Side-chain changes in a minibinder for a DUF4259 domain-containing protein

The site considered here, on a DUF4259 domain-containing protein, combines helices rich in aspartate and glutamate with loops that carry several aromatic rings. Carboxylates are costly to remove from water unless they find polar partners, whereas rings offer surface for nonpolar packing, and a 72-residue helical minibinder must negotiate both at close quarters.

Target sequence: MATSFQTRSRVMPLHQSPQARPTTVPAVFRAAARIIAANGLWQGDYVPDPFDREMCIPHALRPMSIVAALKCAVSGDPHTWSMLADEAIGVLALRLNDGPEYGDIDSLEEHVDAWGDAEGRTTESAVAVLEAAADANEVAS

Starting binder sequence: MSEETEEIFARELLEIGEEHGLSPEIVEMIIRMIVHGFSVFTIRRYLKDKVSDEAVEAVIELAKKVRRARRQ

Computed backbone of the complex, before any changes:
């Protein structure tokens, strides 16, 4: 009975997208920025209507928190944990004003989404902070 | 999730369920939320008017423990 939540595995995304999955932290930031630019910033949780009471669209197509978008950028699902998403979350958390000097992943996630949840944050400010993090973390090649 | 992590998760959740009198339906939903990786905020919001505050905090601590174990 416990597996009905695995509906996320029932269907591959509609697109077998030419958008390659990111393999580096800067690429994760840019992919998350594109997700939020397209879907909108969500405040107060990862996505609206997490139990599908009102909305019929997949969670990956909904407005998202910054943490959810980072997770979604890597795996296609805003709830799925991954090492690369955790690394991106940590890098971003440490860049934000008043960010922790260190912390476990739970603390770093809370800091990033607390930043995104602050009054006055918009889709545009979330996109901007992600693009700035990408710019800062690219190594000259 | 490793077999060891799954066994610890199942055992601890059963203990929480028995201690706080959680219905099988609520226990199933807790499993789904933790396994799928829902936020601590979503887990808290779902449970806050269905179980005691102590049960909510116990479930949140279990969710964090599972997250840490998966990353090891």
């Amino acid at each position: 009975m416990a597996t009905s939540f695995q509906t996320r595995s029932r269907v591959m995304p509609l697109h077998q997208s030419p958008q390659a999955r990111p393999t580096t932290v800067p690429a994760v930031f840019r992919a998350a920025a594109r997700i939020i630019a397209a879907n909108g910033l969500w405040q107060g949780d990862y996505v609206p209507d997490p139990f599908d009471r009102e909305m019929c669209i997949p969670h990956a197509l909904r407005p998202m928190s910054i943490v959810a978008a980072l997770k979604c950028a890597v795996s296609g699902d805003p709830h799925t944990w991954s090492m690369l998403a955790d690394e991106a979350i940590g890098v971003l958390a440490l860049r934000l004003n008043d960010g922790p000097e260190y912390g476990d992943i739970d603390s770093l996630e809370e800091h990033v989404d607390a930043w995104g949840d602050a009054e006055g944050r918009t889709t545009e400010s979330a996109v901007a902070v992600l693009e700035a993090a990408a710019d800062a973390n690219e190594v000259a090649s | 999730m490793s077999e060891e992590t799954e066994e610890i998760f199942a055992r601890e959740l059963l203990e929480i369920g028995e201690e706080h009198g959680l219905s099988p339906e609520i226990v199933e939903m807790i499993i789904r939320m933790i396994v799928h990786g829902f936020s601590v905020f979503t887990i808290r919001r779902y449970l806050k008017d269905k179980v005691s505050d102590e049960a909510v905090e116990a479930v949140i601590e279990l969710a964090k423990k599972v997250r840490r174990a998966r990353r090891q």

All structures and outcomes described here are computed, and none has been measured in the laboratory. Each step is compared with the parent, the best design up to that point. Target residues are always identified as such; all others belong to the binder.

Step 1. G37Q adds a side chain to a loop glycine that only grazes target Y46, H79 and W81. Checked in silico, the change looks like a downgrade, and it is dropped. The variant cannot be placed reliably on the target. The loop may need glycine's flexibility or small size in this setting, but there are no contacts to confirm it.

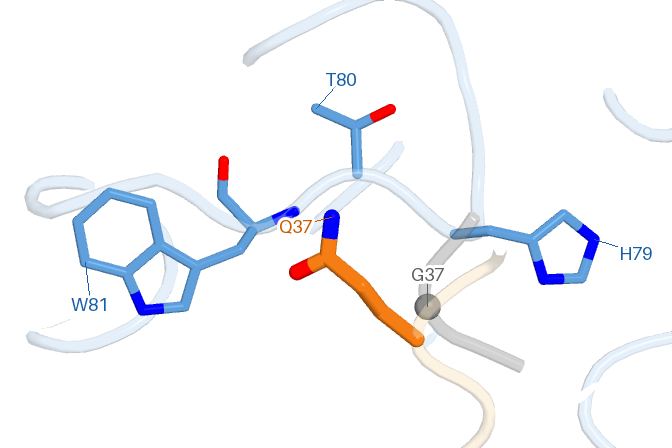
G37Q near target H79, T80 and W81, with the old residue in gray, the new side chain in orange and target residues in blue. Here and below, any dashes link polar atoms that lie close in one sampled model; the text goes by what most predictions agree on, which may be fewer bonds.

Step 2. R45Y+R71V replaces two arginines. R45, in helix 3, forms a salt bridge with target D45, while R71, in helix 4, pairs with target D86 and E109 and rests against target I105. The expectation is that these changes weaken binding, so the parent stays. No dependable pose emerges. Losing two positive charges beside an acidic surface is a plausible cause, although neither change is tested alone.

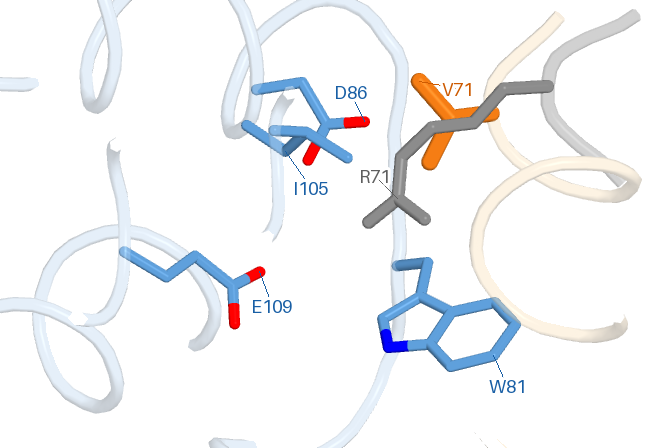
R71V, with the variant laid onto the parent's pose, beside target W81, D86, I105 and E109.

Step 3. V40L+F41S alters neighbors in helix 3, where V40 has no lasting target contact and F41 lies against target G44 and D45. Swapping in the pair is predicted to give a stronger binder, and both changes are carried forward. The binder shifts its pose: L40 meets target D106 and E110, S41 hydrogen-bonds to target D113, and R44 gains a salt bridge with target E110. Meanwhile T42 leaves target P50 and F51, and R45 parts from target D45. Closer engagement of the acidic helical surface probably outweighs these losses, though the credit cannot be divided between the changes.

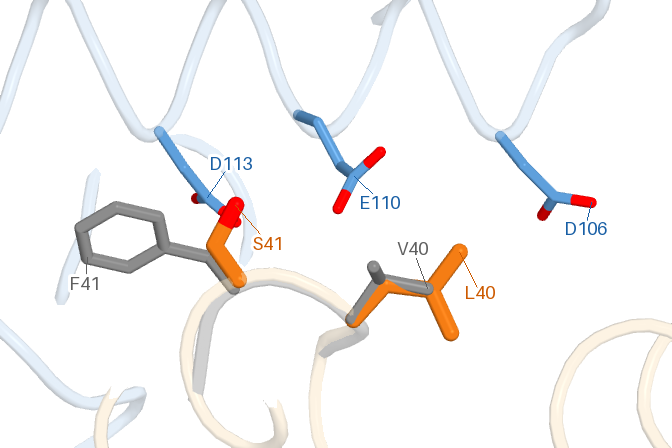
V40L+F41S, with the old binder laid onto the new pose, beside target D106, E110 and D113.

Step 4. R67K changes a helix 4 arginine that forms salt bridges with target D106 and E109, close to the like charge of target K71. In silico this looks like a loss, and arginine is retained. The variant has no well-defined placement. Since lysine preserves the charge, the position may depend on the reach of arginine or on its broad guanidinium group, which can serve two carboxylates at once.

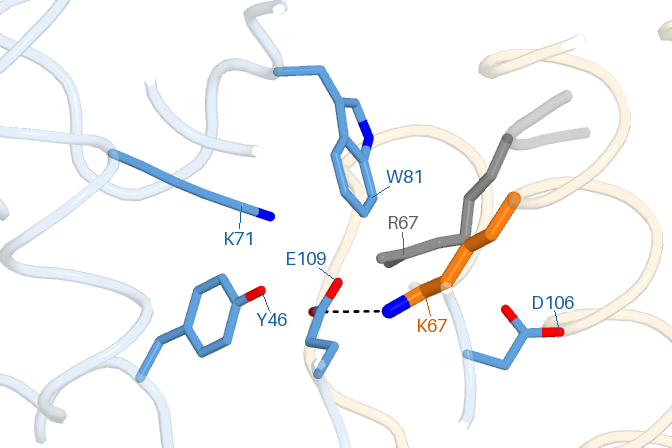
R67K among target Y46, K71, W81, D106 and E109.

Step 5. F38L replaces a loop phenylalanine that sits against target P50 and F51. The prediction is that it strengthens binding greatly, and it joins the parent. L38 keeps both partners and also touches target D45, while neighboring S39 gains a hydrogen bond to that aspartate. The smaller, branched side chain seems to let the loop settle more closely while preserving its nonpolar contact.

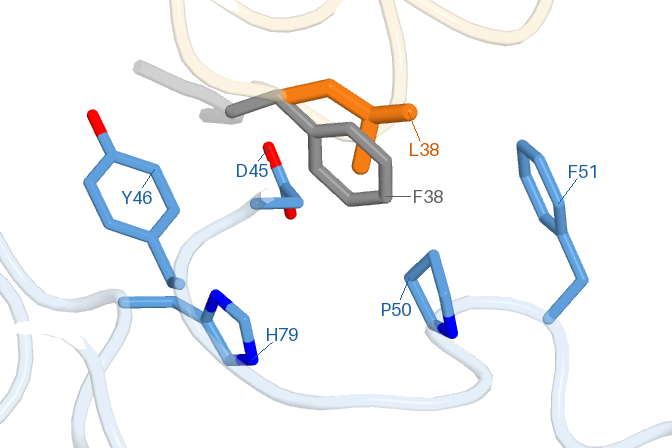
F38L with target D45, Y46, P50, F51 and H79.

Step 6. G37Q is made again, now in a parent whose glycine brushes only target Y46. With glutamine swapped in, the binder is expected to hold the target more tightly, and the change is kept. Q37 makes only glancing contact with target Y46 and H79, while K64 gains a hydrogen bond to target S107. The local contacts explain little, but the contrast with step 1 suggests that the intervening changes have altered what this loop can accept.

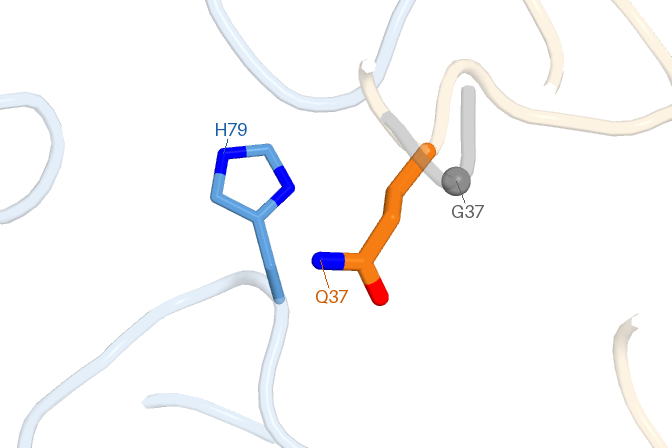
G37Q beside target H79.

Step 7. H36Q+R68L replaces a helix 2 histidine that leans on target F51 and a helix 4 arginine at the fringe of target D104 and D106. On computation the pair looks like a large downgrade, and it is discarded. Q36 still meets target F51, but L68 has no stable partner, and K64 loses its bond to target S107. New hydrogen bonds from T42 and R45 to the backbone of target G44, and a salt bridge from R71 to target D86, apparently fail to compensate. The lost ring, the lost charge or both could be responsible.

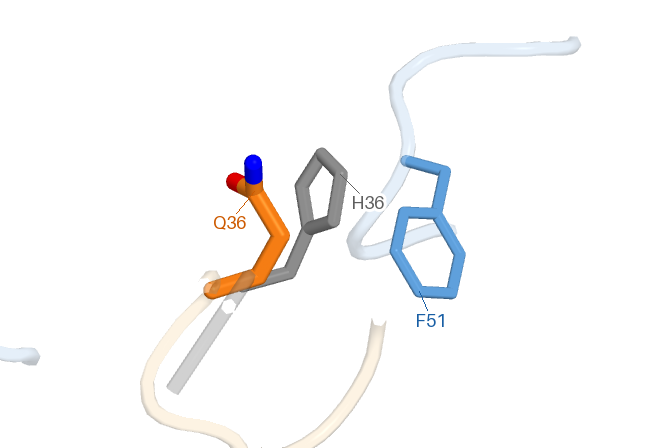
H36Q beside target F51.

Step 8. L40K+R71F changes the leucine lying on target D106 and E110, together with an arginine that now rests on target W81 and pairs with target D106. The expectation is that binding weakens sharply, so neither change is adopted. No credible pose is found. Phenylalanine cannot form the salt bridge, and lysine may pack less well than leucine, but their effects cannot be separated.

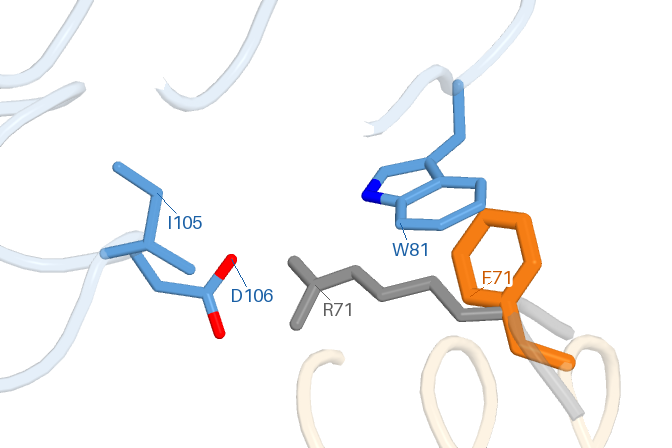
R71F, with the variant laid onto the parent's pose, beside target W81, I105 and D106.

Step 9. T42S+K50R alters a helix 3 threonine that touches and hydrogen-bonds to target D45, and a loop lysine with no regular target partner. Swapping in both is predicted to leave an equally good binder, and the parent stands. S42 reproduces the threonine's contacts, and R50 remains unengaged. This suggests that the hydroxyl matters more than the methyl group at position 42.

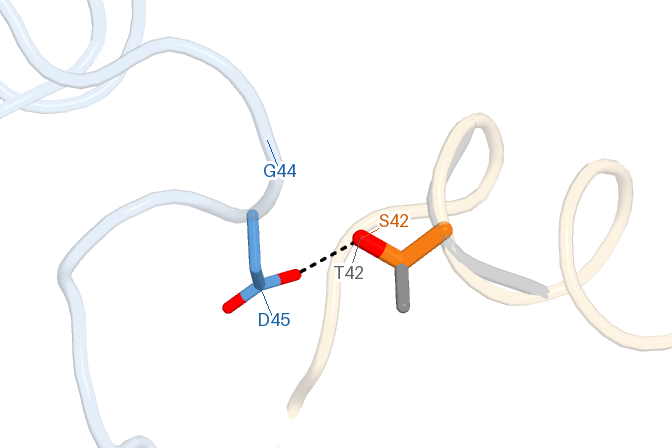
T42S beside target G44 and D45.

Step 10. P24D replaces a helix 2 proline that lies outside the interface. Checked in silico, it looks like a wash and is not taken up. D24 also makes no persistent contact, so its charge is probably too remote to trouble the acidic site.

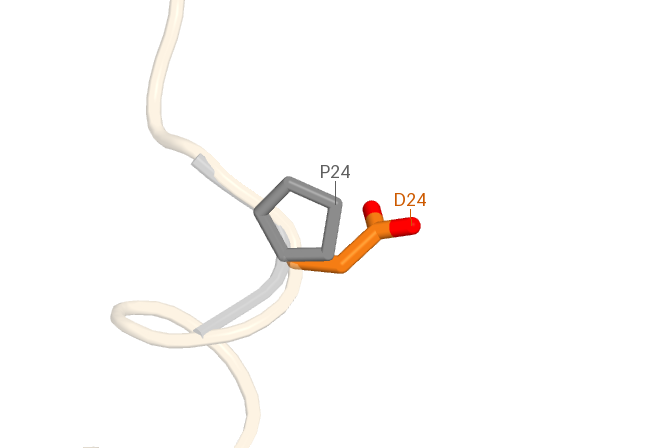
P24D, with no target residue close enough to be drawn.

Step 11. T5E changes a helix 1 threonine that has no sustained contact with the target. The prediction is that binding stays about the same, and the parent is unchanged. E5 finds no partner either. The hydrogen bond from K64 to target S107 disappears, which suggests that this bond alone does not account for steps 6 and 7.

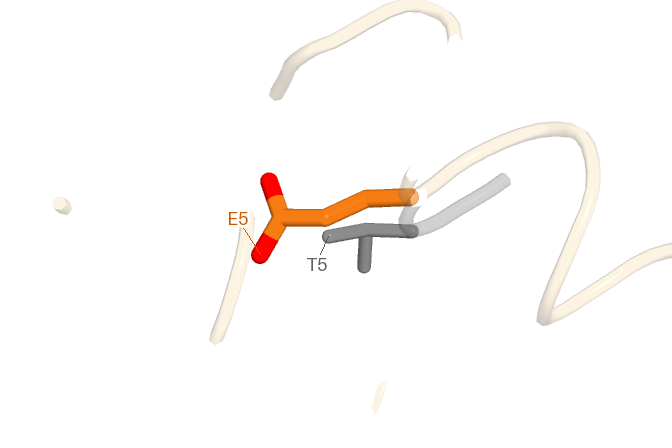
T5E, with no target residue near enough to appear.

Step 12. L38W replaces the loop leucine nestled against target D45, P50 and F51. Swapping in tryptophan is expected to leave a much weaker binder, so leucine remains. W38 retains target P50 and F51 and reaches target H59 and H79, but loses target D45, as does the backbone of S39. R32 and H36 leave target F51, although M33 meets it and R45 gains bonds to target G44 and D45. Taken with step 5, this suggests that bulky rings here keep the loop from seating well.

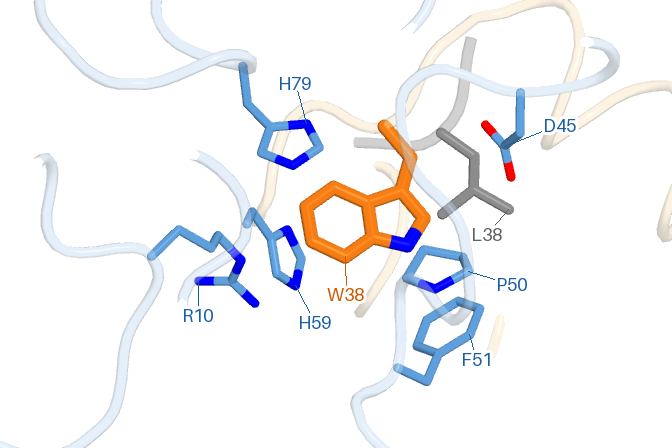
L38W with target R10, D45, P50, F51, H59 and H79.

Step 13. S39G removes the side chain of a loop serine that lies against target Y46 and hydrogen-bonds to target D45 through both hydroxyl and backbone. In silico it looks like a downgrade, and it is set aside. G39 merely skims target Y46 and E109. L38 loses its packing on target D45 and R44 its packing on target E110, while R45 trades target D117 for target D45. The serine's hydrogen bonds probably help hold this whole segment in register.

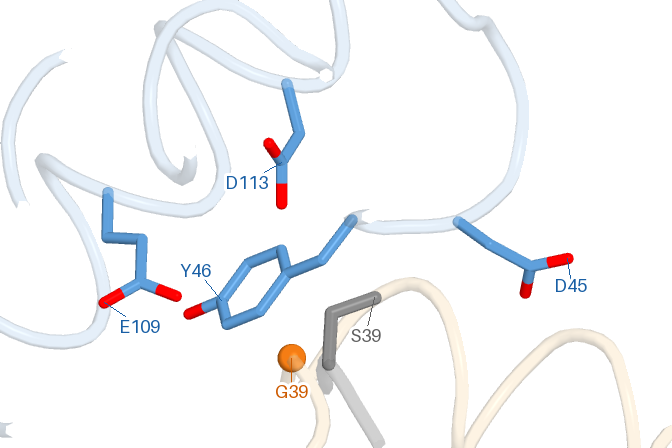
S39G with target D45, Y46, E109 and D113.

Step 14. S39K+D49E replaces the same serine, the partner of target D45 and Y46, along with a loop aspartate that has no steady interface role. The pair is predicted to weaken binding considerably and is not kept. K39 retains the backbone bond to target D45, bonds to the backbone of target G44 and forms salt bridges with target D113 and D117. However, S41 loses target D113, and R44 no longer packs against target E110. Lysine may be gaining partners at its neighbors' expense; E49 gains none.

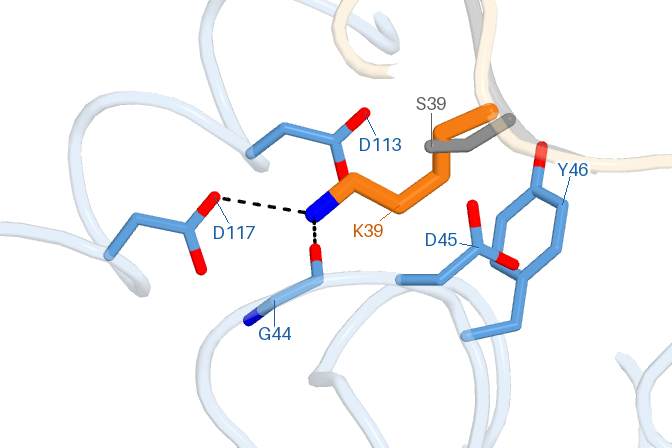
S39K with target G44, D45, Y46, D113 and D117.

Step 15. S39K is made alone, again replacing the serine that contacts target D45 and Y46. Swapping in lysine is computed to give a weaker binder, and the parent is retained. K39 makes the same contacts as in step 14, S41 again loses target D113, and T42 ceases to pack against target D45. The new salt bridges apparently cannot repay the missing hydroxyl and the displaced neighbors. The contacts do not clearly explain why the penalty is larger with D49E.

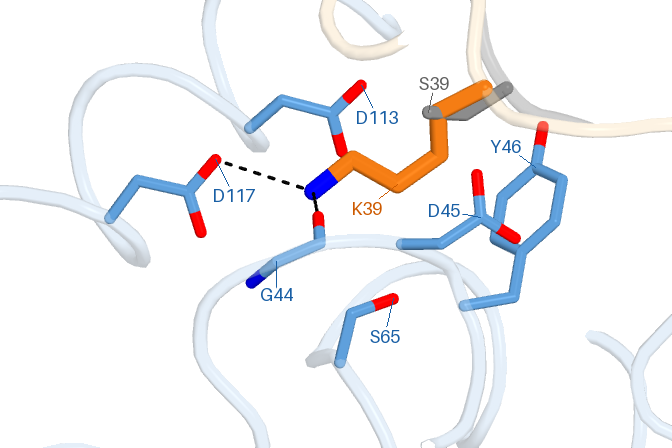
S39K with target G44, D45, Y46, S65, D113 and D117.

Step 16. S39F+R67E replaces the serine bonded to target D45 and the arginine that hydrogen-bonds to target Y46 and pairs with target D106 and E109. Checked in silico, the combination looks like a severe downgrade, and it is dropped. No trustworthy pose results. Glutamate would face two carboxylates, and phenylalanine lacks serine's hydroxyl, so either change could contribute.

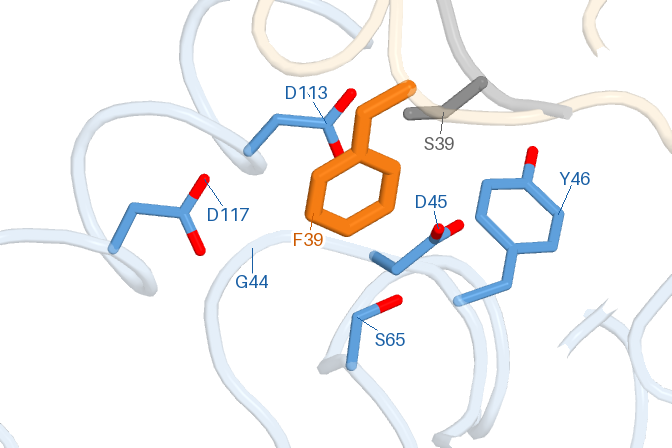
S39F with target G44, D45, Y46, S65, D113 and D117.

The best design overall is the parent established in step 6, carrying G37Q+F38L+V40L+F41S. It is predicted to bind far better than the starting design, and its interface is modelled with confidence.

Final binder sequence: MSEETEEIFARELLEIGEEHGLSPEIVEMIIRMIVHQLSLSTIRRYLKDKVSDEAVEAVIELAKKVRRARRQ

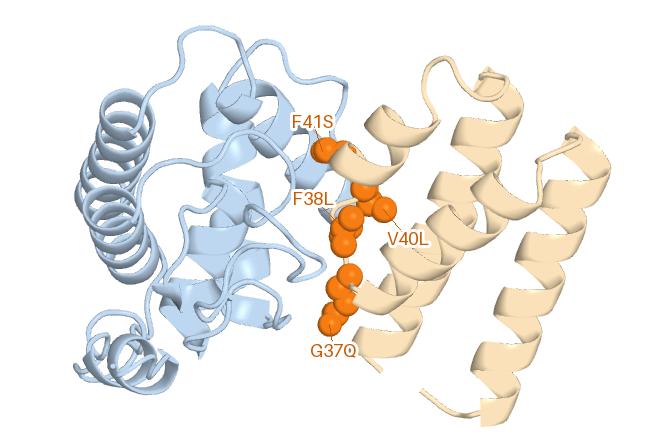
The whole final complex, with the target in pale blue, the binder in pale orange and side chains that differ from the start as orange spheres.

The predictions favor a binder that meets the target's loops with compact side chains. Leucine at 38 covers target P50 and F51, with M29, R32 and H36 also surrounding that phenylalanine. Serine at 39 and a hydroxyl at 42, from either threonine or serine, satisfy target D45. Leucine at 40 and serine at 41, favored as a pair, engage target D106, E110 and D113. Glutamine at 37 helps once the changes at 38, 40 and 41 are present, but not in the starting design.

Around this center, the favored design presents positive side chains to the target's acids: R44 to target E110, R45 to target D117, K64 to target D104, R67 to target D106 and E109, and R71 to target D106. The predictions argue against aromatic bulk at 38, replacing the serine at 39 and even substituting lysine at 67. They also caution against losing the arginines at 45, 68 and 71, although that evidence comes only from paired changes. Positions 5, 24 and 50, which lack lasting contact with the target, appear indifferent to the changes tried.